Engineer: A phenylalanine on a strand of ribosomal protein S8 from Thalassiosirales meets all three binding loops of this nanobody. The target sequence is: MKNTIWNIATDLRNSQTSRRNFIFQPKTKLIVAFLNILWDEGFILGYKIYDSDPNLLKIFLKYKNGKPAMGSLKLISKPSHQIYYSASHLWKLDTKKSLIILTTHKGLMTIHECKQTHTGGKPLFIIK

The starting nanobody is: EVQLVESGGGLVQAGGSLRLSCVASGITVRTNTLAWYRQPPGNERDWVATIFPLSITYADSVKGRFTVSRDNAKNTLYLQMNSLEPEDTATYYCWDPHNEIWGQGTLVTVSS

Folding the sequences together gives this model.
Amino acid sequence: MKNTIWNIATDLRNSQTSRRNFIFQPKTKLIVAFLNILWDEGFILGYKIYDSDPNLLKIFLKYKNGKPAMGSLKLISKPSHQIYYSASHLWKLDTKKSLIILTTHKGLMTIHECKQTHTGGKPLFIIK
Amino acid sequence: EVQLVESGGGLVQAGGSLRLSCVASGITVRTNTLAWYRQPPGNERDWVATIFPLSITYADSVKGRFTVSRDNAKNTLYLQMNSLEPEDTATYYCWDPHNEIWGQGTLVTVSS
């Protein structure tokens, strides 16, 4: 799990840069949770269980005006050094035009979900 | 014009090791998802492992014994099989889910 979501996000961005229409990832609860966040935020077109192999998710990549929908990806916390932020500290962060994804005791959450539910967590990375 | 060609199969004693190769053409192994499947005699194809650009997944039956890797310079996918058991006897196939292309297969026979 430590690097799993970062690797998936990196694969997604690299594939968008290469102009692929779709890619595959393993079907796991963690990956589905991450893809739901990306879908809700408009970074992918969607995903489904691949008809020819139910162990795979087929993920449809999204482009805006010929450019990747996911503009950039930046790691906030290294696996060896993760810092917990309380809900009150999250409100102090400037998140204009960016999406911060955190791990929490409730699972993967966006910073907006954390603020709404008064849930603290460990920031993983930023998607712009 | 995508092609996958498996090789390296053969007869091996139980407990032995074998490395299979899948040489790809028409696609780049480094950036694509590829999988290994196997078909035991008289049975359906079973999933063995899938390699993604930045991760690998294995079937429970082979975890710890089989390792997938690739050689980007040779555009080749490998399956290293250790601690082989008679139930690993099968024809092993390389699969490209993006283009839905199978290789021709390579037979592995594990004797007791």

How should I read the results?

Analyst: All structures and outcomes here come from computation, with nothing measured experimentally. Numbering is sequential along each chain. That phenylalanine is target F24, and every substitution is in the binder.

Engineer: The first candidate combines F52L, P53E and L54G in CDR2. F52 rests on target F24, Q25, P26 and L56, P53 on D11, and L54 on N7 and T10. Is it better, worse or the same?

Analyst: Far worse, by prediction, with no reliable pose. Shrinking two hydrophobic side chains and putting an acid beside target D11 could each contribute.

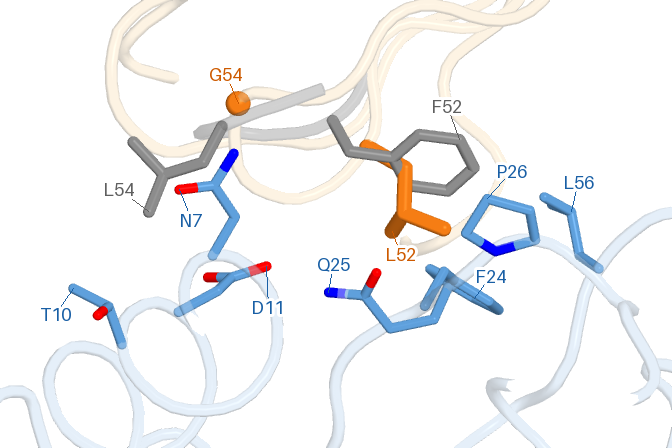
F52L and L54G overlaid on the earlier pose near target N7 and F24, with old side chains gray, new ones orange and target residues blue. These views use one predicted model apiece and draw its polar contacts as dashes; the discussion ignores those that don't recur across predictions.

Engineer: In CDR1, T31 hydrogen-bonds to target R20 through its backbone. Would T31I be a gain or a loss?

Analyst: A predicted gain, making it the current lead. The backbone bond stays, and binder H98 adds a hydrogen bond to R20. Isoleucine's side chain makes no contact, so the benefit may be indirect.

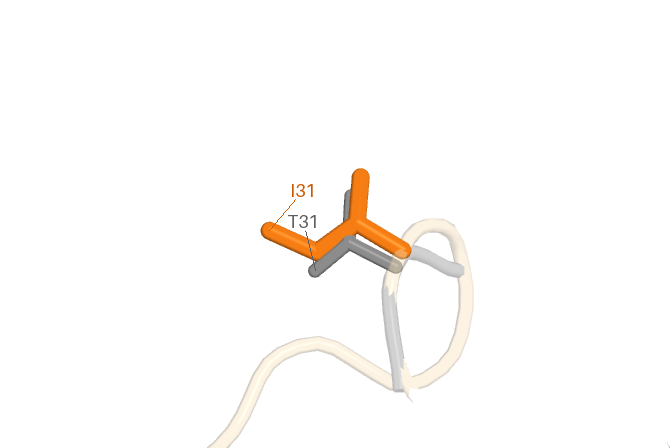
T31I, with no target residue close enough to draw.

Engineer: Next come T28D, L54S and H98R. T28 has no steady contact, L54 now lies against target N7, T10 and D11, and H98 in CDR3 touches R20 and F22. Do they improve or worsen binding?

Analyst: They improve predicted binding, and join T31I in the current lead. S54 hydrogen-bonds to target N7 and D11, a polar helix surface that plausibly suits serine. R98 lies along R20, F22 and F24 and bonds to the F22 backbone, perhaps offsetting repulsion from R20. D28 makes no steady contact. The credit can't be divided among the three.

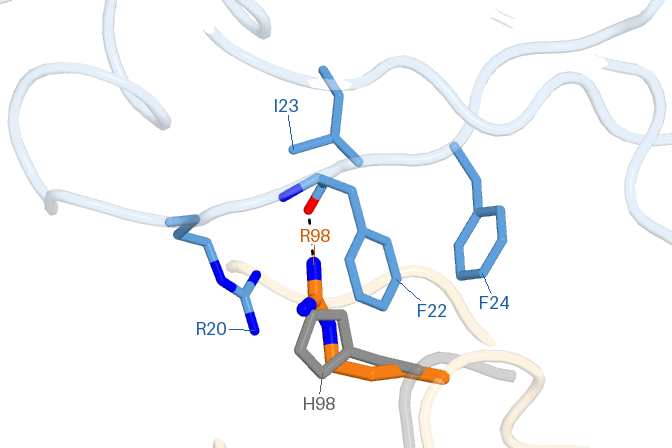
H98R beside target R20, F22 and F24.

Engineer: P97 in CDR3 nestles against target F24, Y50 and L56, with a backbone bond to Y50. Is P97L likely to hurt?

Analyst: Yes, badly: the prediction yields no dependable pose. Proline's compact ring probably both fits this hydrophobic patch and shapes the loop.

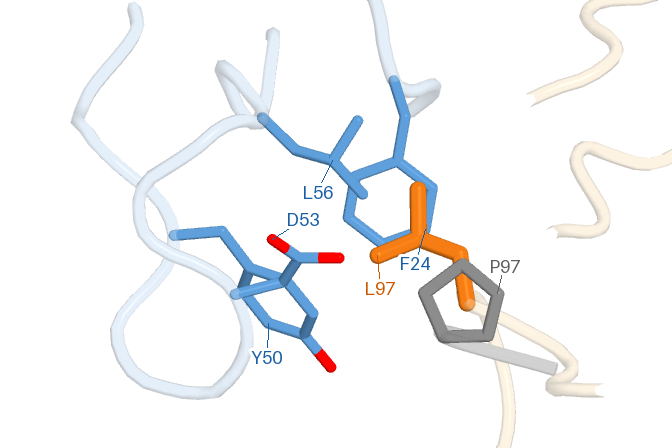
P97L overlaid on the earlier pose near target F24, Y50 and L56.

Engineer: T33 touches target F24, S54 bonds to N7 and D11, and R98 to F22. What are T33L, S54P and R98A likely to do?

Analyst: Sharply diminish predicted binding, leaving the placement uncertain. Proline and alanine give up hydrogen-bonding groups, and leucine may crowd F24, but none is isolated.

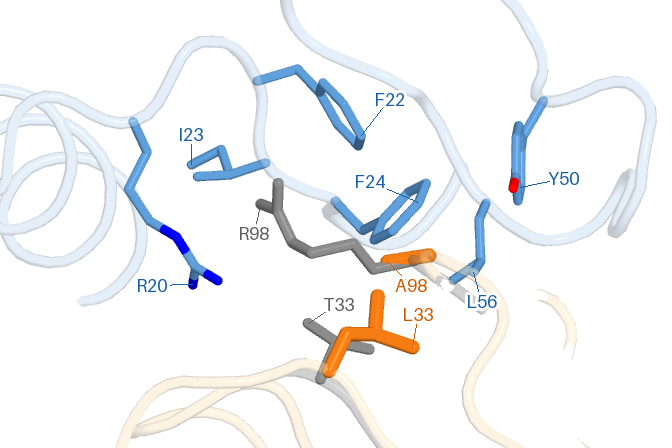
R98A and T33L overlaid on the earlier pose near target F22 and F24.

Engineer: Are P53F, S54G and R98W deleterious? The first two positions meet target D11, and R98 spans R20, F22 and F24.

Analyst: Yes, severely so in the prediction, which finds no convincing pose. Two bulky rings and a lost hydroxyl are all possible causes.

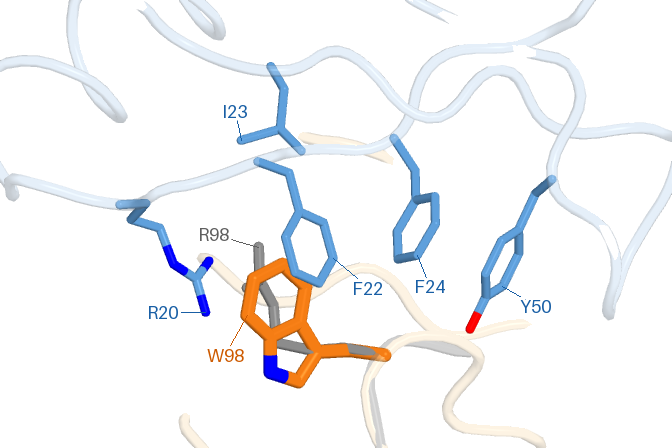
R98W overlaid on the earlier pose near target R20, F22 and F24.

Engineer: Back to P97, against target F24, Y50 and L56. Is P97V better, worse or the same?

Analyst: Predicted worse, though less so than leucine. Valine keeps proline's contacts, but binder E100 stops packing against target S52. Being nearer proline's size, it may fit while still letting the loop shift.

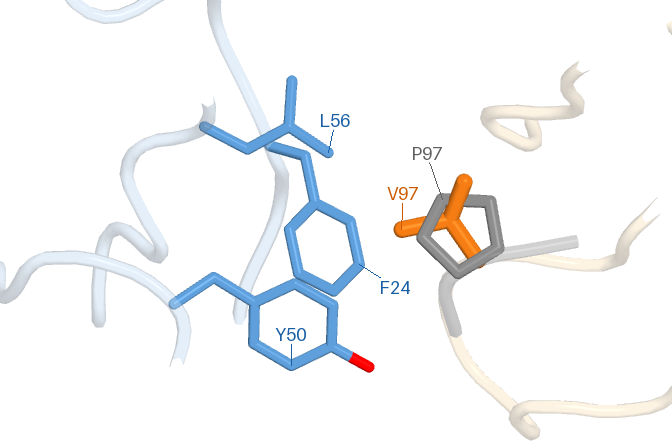
P97V beside target F24, Y50 and L56.

Engineer: I31 bonds to target R20, T57 in CDR2 rests on P26, and R98 bonds to F22. Would I31F, T57S and R98Y be a gain or a loss?

Analyst: A large predicted loss. F31 keeps its backbone bond, but S57 only grazes P26, and Y98 packs without bonding to F22. Binder S54 also loses its backbone bond to N7, and E100 its packing on target S52. These losses may add up.

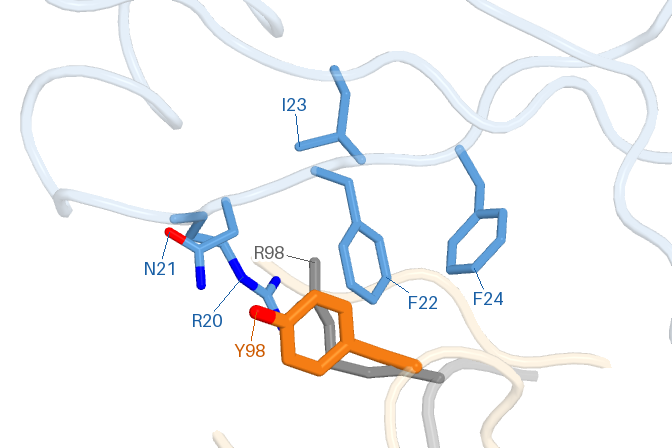
R98Y beside target R20, F22 and F24.

Engineer: Binder T50 in CDR2 only brushes target L56. Does T50L improve or worsen things?

Analyst: It greatly worsens predicted binding, and no trustworthy pose emerges. There may be too little room for a larger side chain.

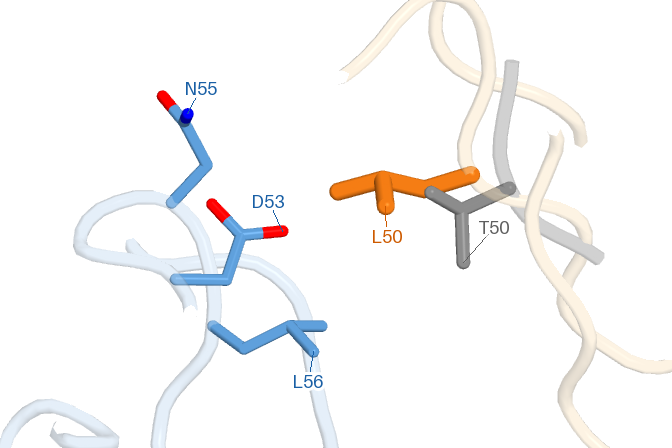
T50L near target D53, N55 and L56.

Engineer: F52 covers target F24, Q25, P26 and L56. Is F52L alone likely to hurt?

Analyst: Yes, the expected damage is large. Leucine keeps Q25 and P26 but loses F24 and L56, suggesting that the broad ring is needed to bridge the patch.

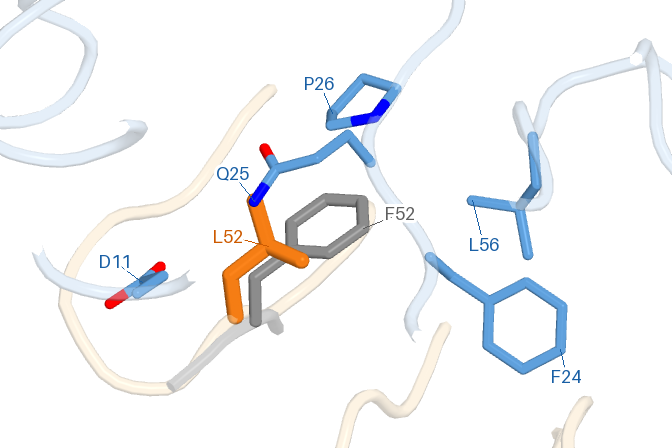
F52L near target F24, Q25, P26 and L56.

Engineer: What are I31D, S54I and R98H likely to do? I31 and R98 contact target R20, while S54 bonds to the helix.

Analyst: Greatly diminish modelled binding, with no settled pose. Earlier leads tolerate histidine at 98 and leucine at 54, so D31 or the combination may be responsible.

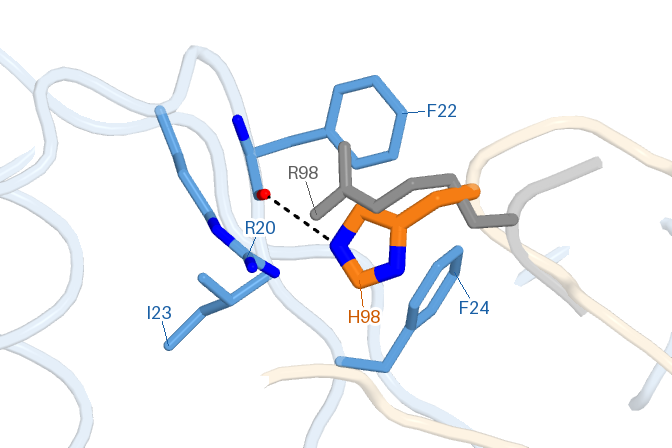
R98H near target R20, F22 and F24.

Engineer: I31 meets target R20, P53 meets D11, and S54 meets N7 and D11. Are I31K, P53R and S54L deleterious?

Analyst: Yes, strongly, by prediction, and the pose is unreliable. Arginine might seem suited to D11, but replacing proline could reshape CDR2, and leucine gives up serine's hydroxyl. The cause stays unresolved.

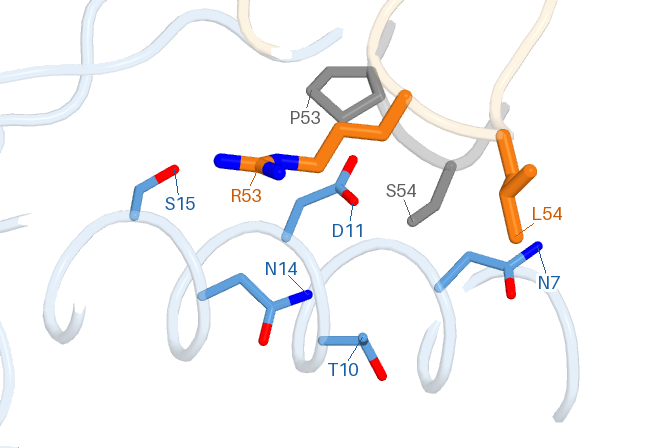
S54L and P53R overlaid on the earlier pose near target N7, T10 and D11.

Engineer: Again T50, with its faint contact to target L56. Is T50I better, worse or the same?

Analyst: Far worse in the model. Isoleucine does pack against L56, but binder T57 loses target P26, and E100 its packing on S52. As with leucine, extra bulk may push neighbouring contacts apart.

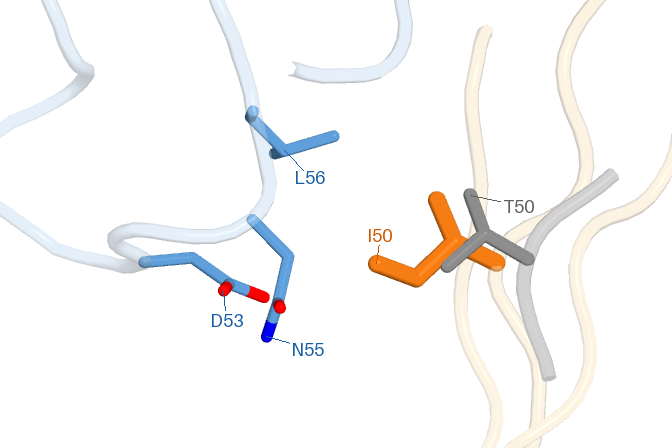
T50I near target D53, N55 and L56.

Engineer: N32 in CDR1 hydrogen-bonds to target R20, S54 to N7 and D11, and W95 in CDR3 skims S52 and D53. Would N32L, S54N and W95I be a gain or a loss?

Analyst: A heavy predicted loss, without a credible pose. Leucine's side chain cannot bond to R20, though the other substitutions may matter as much.

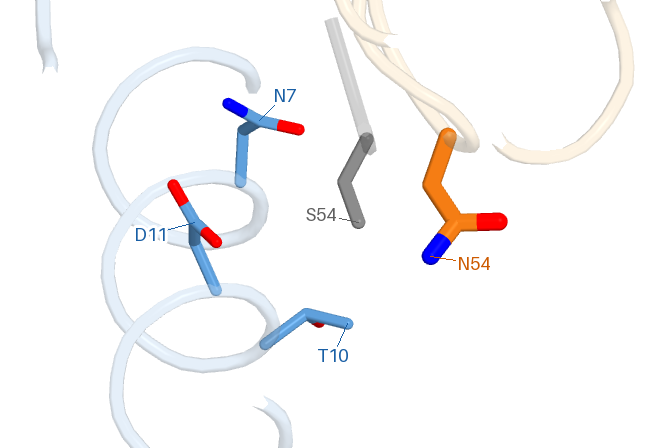
S54N near target N7, T10 and D11.

Engineer: F52, P97 and R98 all touch target F24. Do F52E, P97I and R98P improve or worsen binding?

Analyst: They worsen it greatly in the prediction, and the placement is unclear. An acid facing a hydrophobic patch and a relocated proline in CDR3 both seem costly.

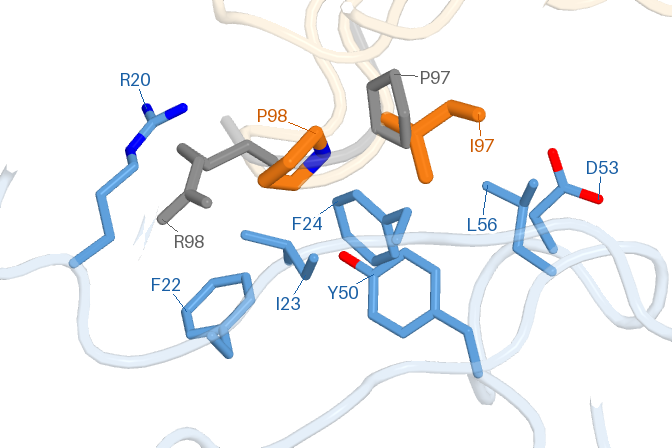
R98P and P97I overlaid on the earlier pose near target F22, F24 and Y50.

Engineer: Are N32L, F52Y and S54Y likely to hurt? Those positions hold target R20, the F24 patch and the helix, respectively.

Analyst: Yes, a large drop is predicted, with no firm pose. Two hydrogen-bonding side chains are replaced as well, so tyrosine at 52 can't be judged separately.

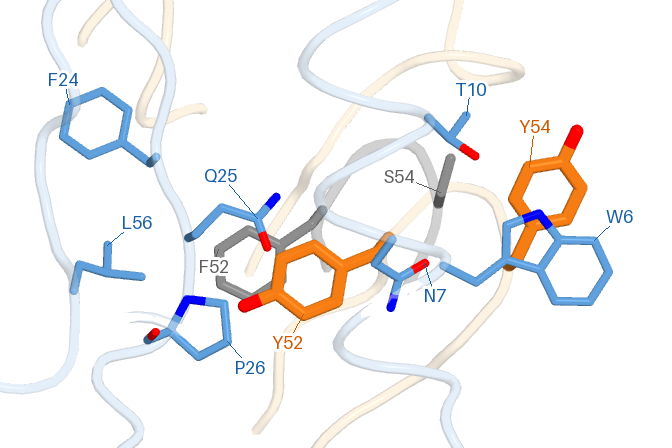
F52Y and S54Y near target N7, F24 and P26.

Engineer: N32 bonds to target R20. What's N32Y alone likely to do?

Analyst: Diminish predicted binding. Tyrosine makes no lasting target contact, so the short amide seems better placed to reach R20.

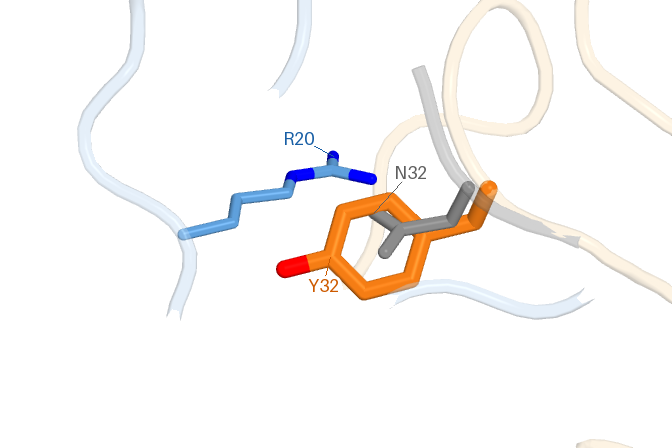
N32Y near target R20.

Engineer: R98 lies along target R20, F22 and F24 and bonds to the F22 backbone. Is R98F deleterious?

Analyst: Yes, very much so by prediction, with no reliable pose. Phenylalanine removes the like charge near R20, but also the side chain's ability to hydrogen-bond, which may matter more.

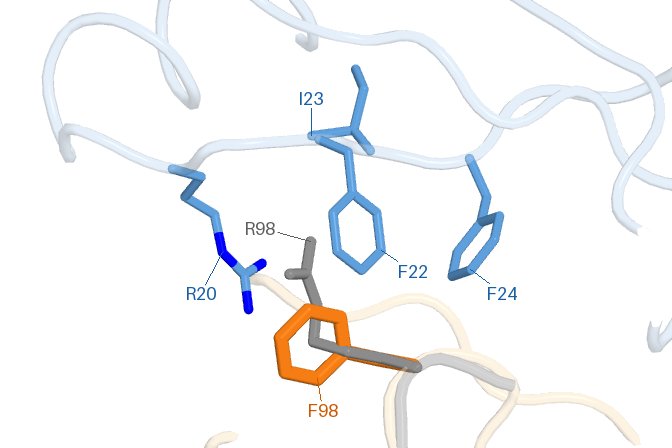
R98F overlaid on the earlier pose near target R20, F22 and F24.

Engineer: F52 and P97 share target F24 and L56, and R98 bonds to F22. Is the candidate with F52Y, P97L and R98S better, worse or the same?

Analyst: Predicted far worse, again without a dependable pose. P97L is very damaging alone, so this says little about the other two.

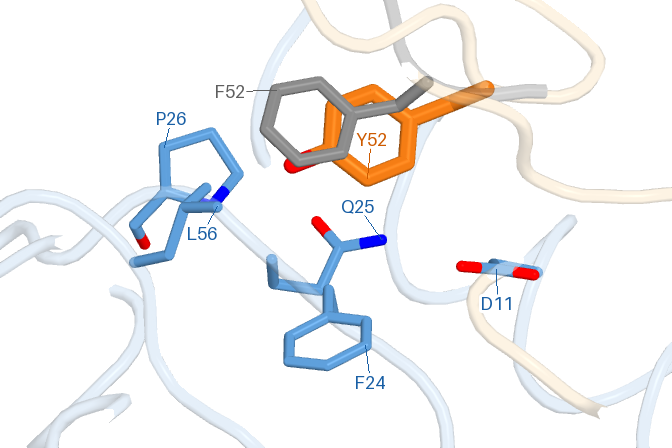
F52Y near target F24, Q25, P26 and L56.

Engineer: Which design is best overall?

Analyst: The current lead, carrying T28D, T31I, L54S and H98R. It is predicted to be far better than the start, with moderate confidence in its interface. Its sequence is: EVQLVESGGGLVQAGGSLRLSCVASGIDVRINTLAWYRQPPGNERDWVATIFPSSITYADSVKGRFTVSRDNAKNTLYLQMNSLEPEDTATYYCWDPRNEIWGQGTLVTVSS

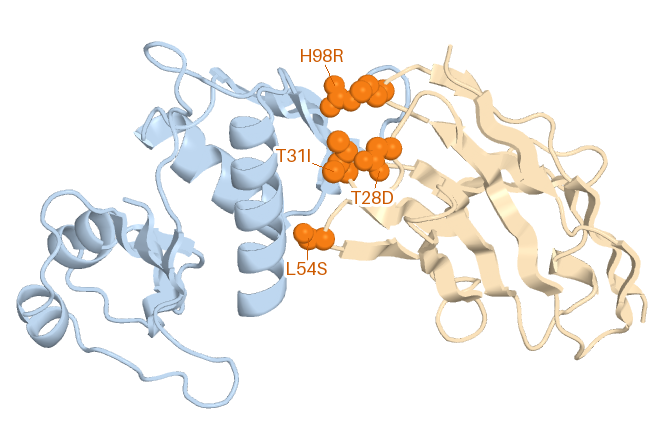
The final complex, with the target pale blue, the binder pale orange and side chains that differ from the start as orange spheres.

Engineer: What does this target want from a binder?

Analyst: The predictions favor a close hydrophobic fit around target F24 and L56, supplied by phenylalanine at binder position 52 and proline at 97, with T33 against F24 and T57 against P26.

Around that core they favor hydrogen bonds: binder N32 to target R20, R98 to the F22 backbone, and S54 to N7 and D11, although serine and arginine are supported only as part of a combination. Binder Y37 to target D53, and E100 to Y50 and S52, complete the rim, with no substitutions tested there. Isoleucine is preferred to threonine at 31, apparently for an indirect effect.

The predictions argue against enlarging binder T50, shrinking F52, replacing P97, or trading the hydrogen bonds at 32 and 98 for a tyrosine or phenylalanine ring.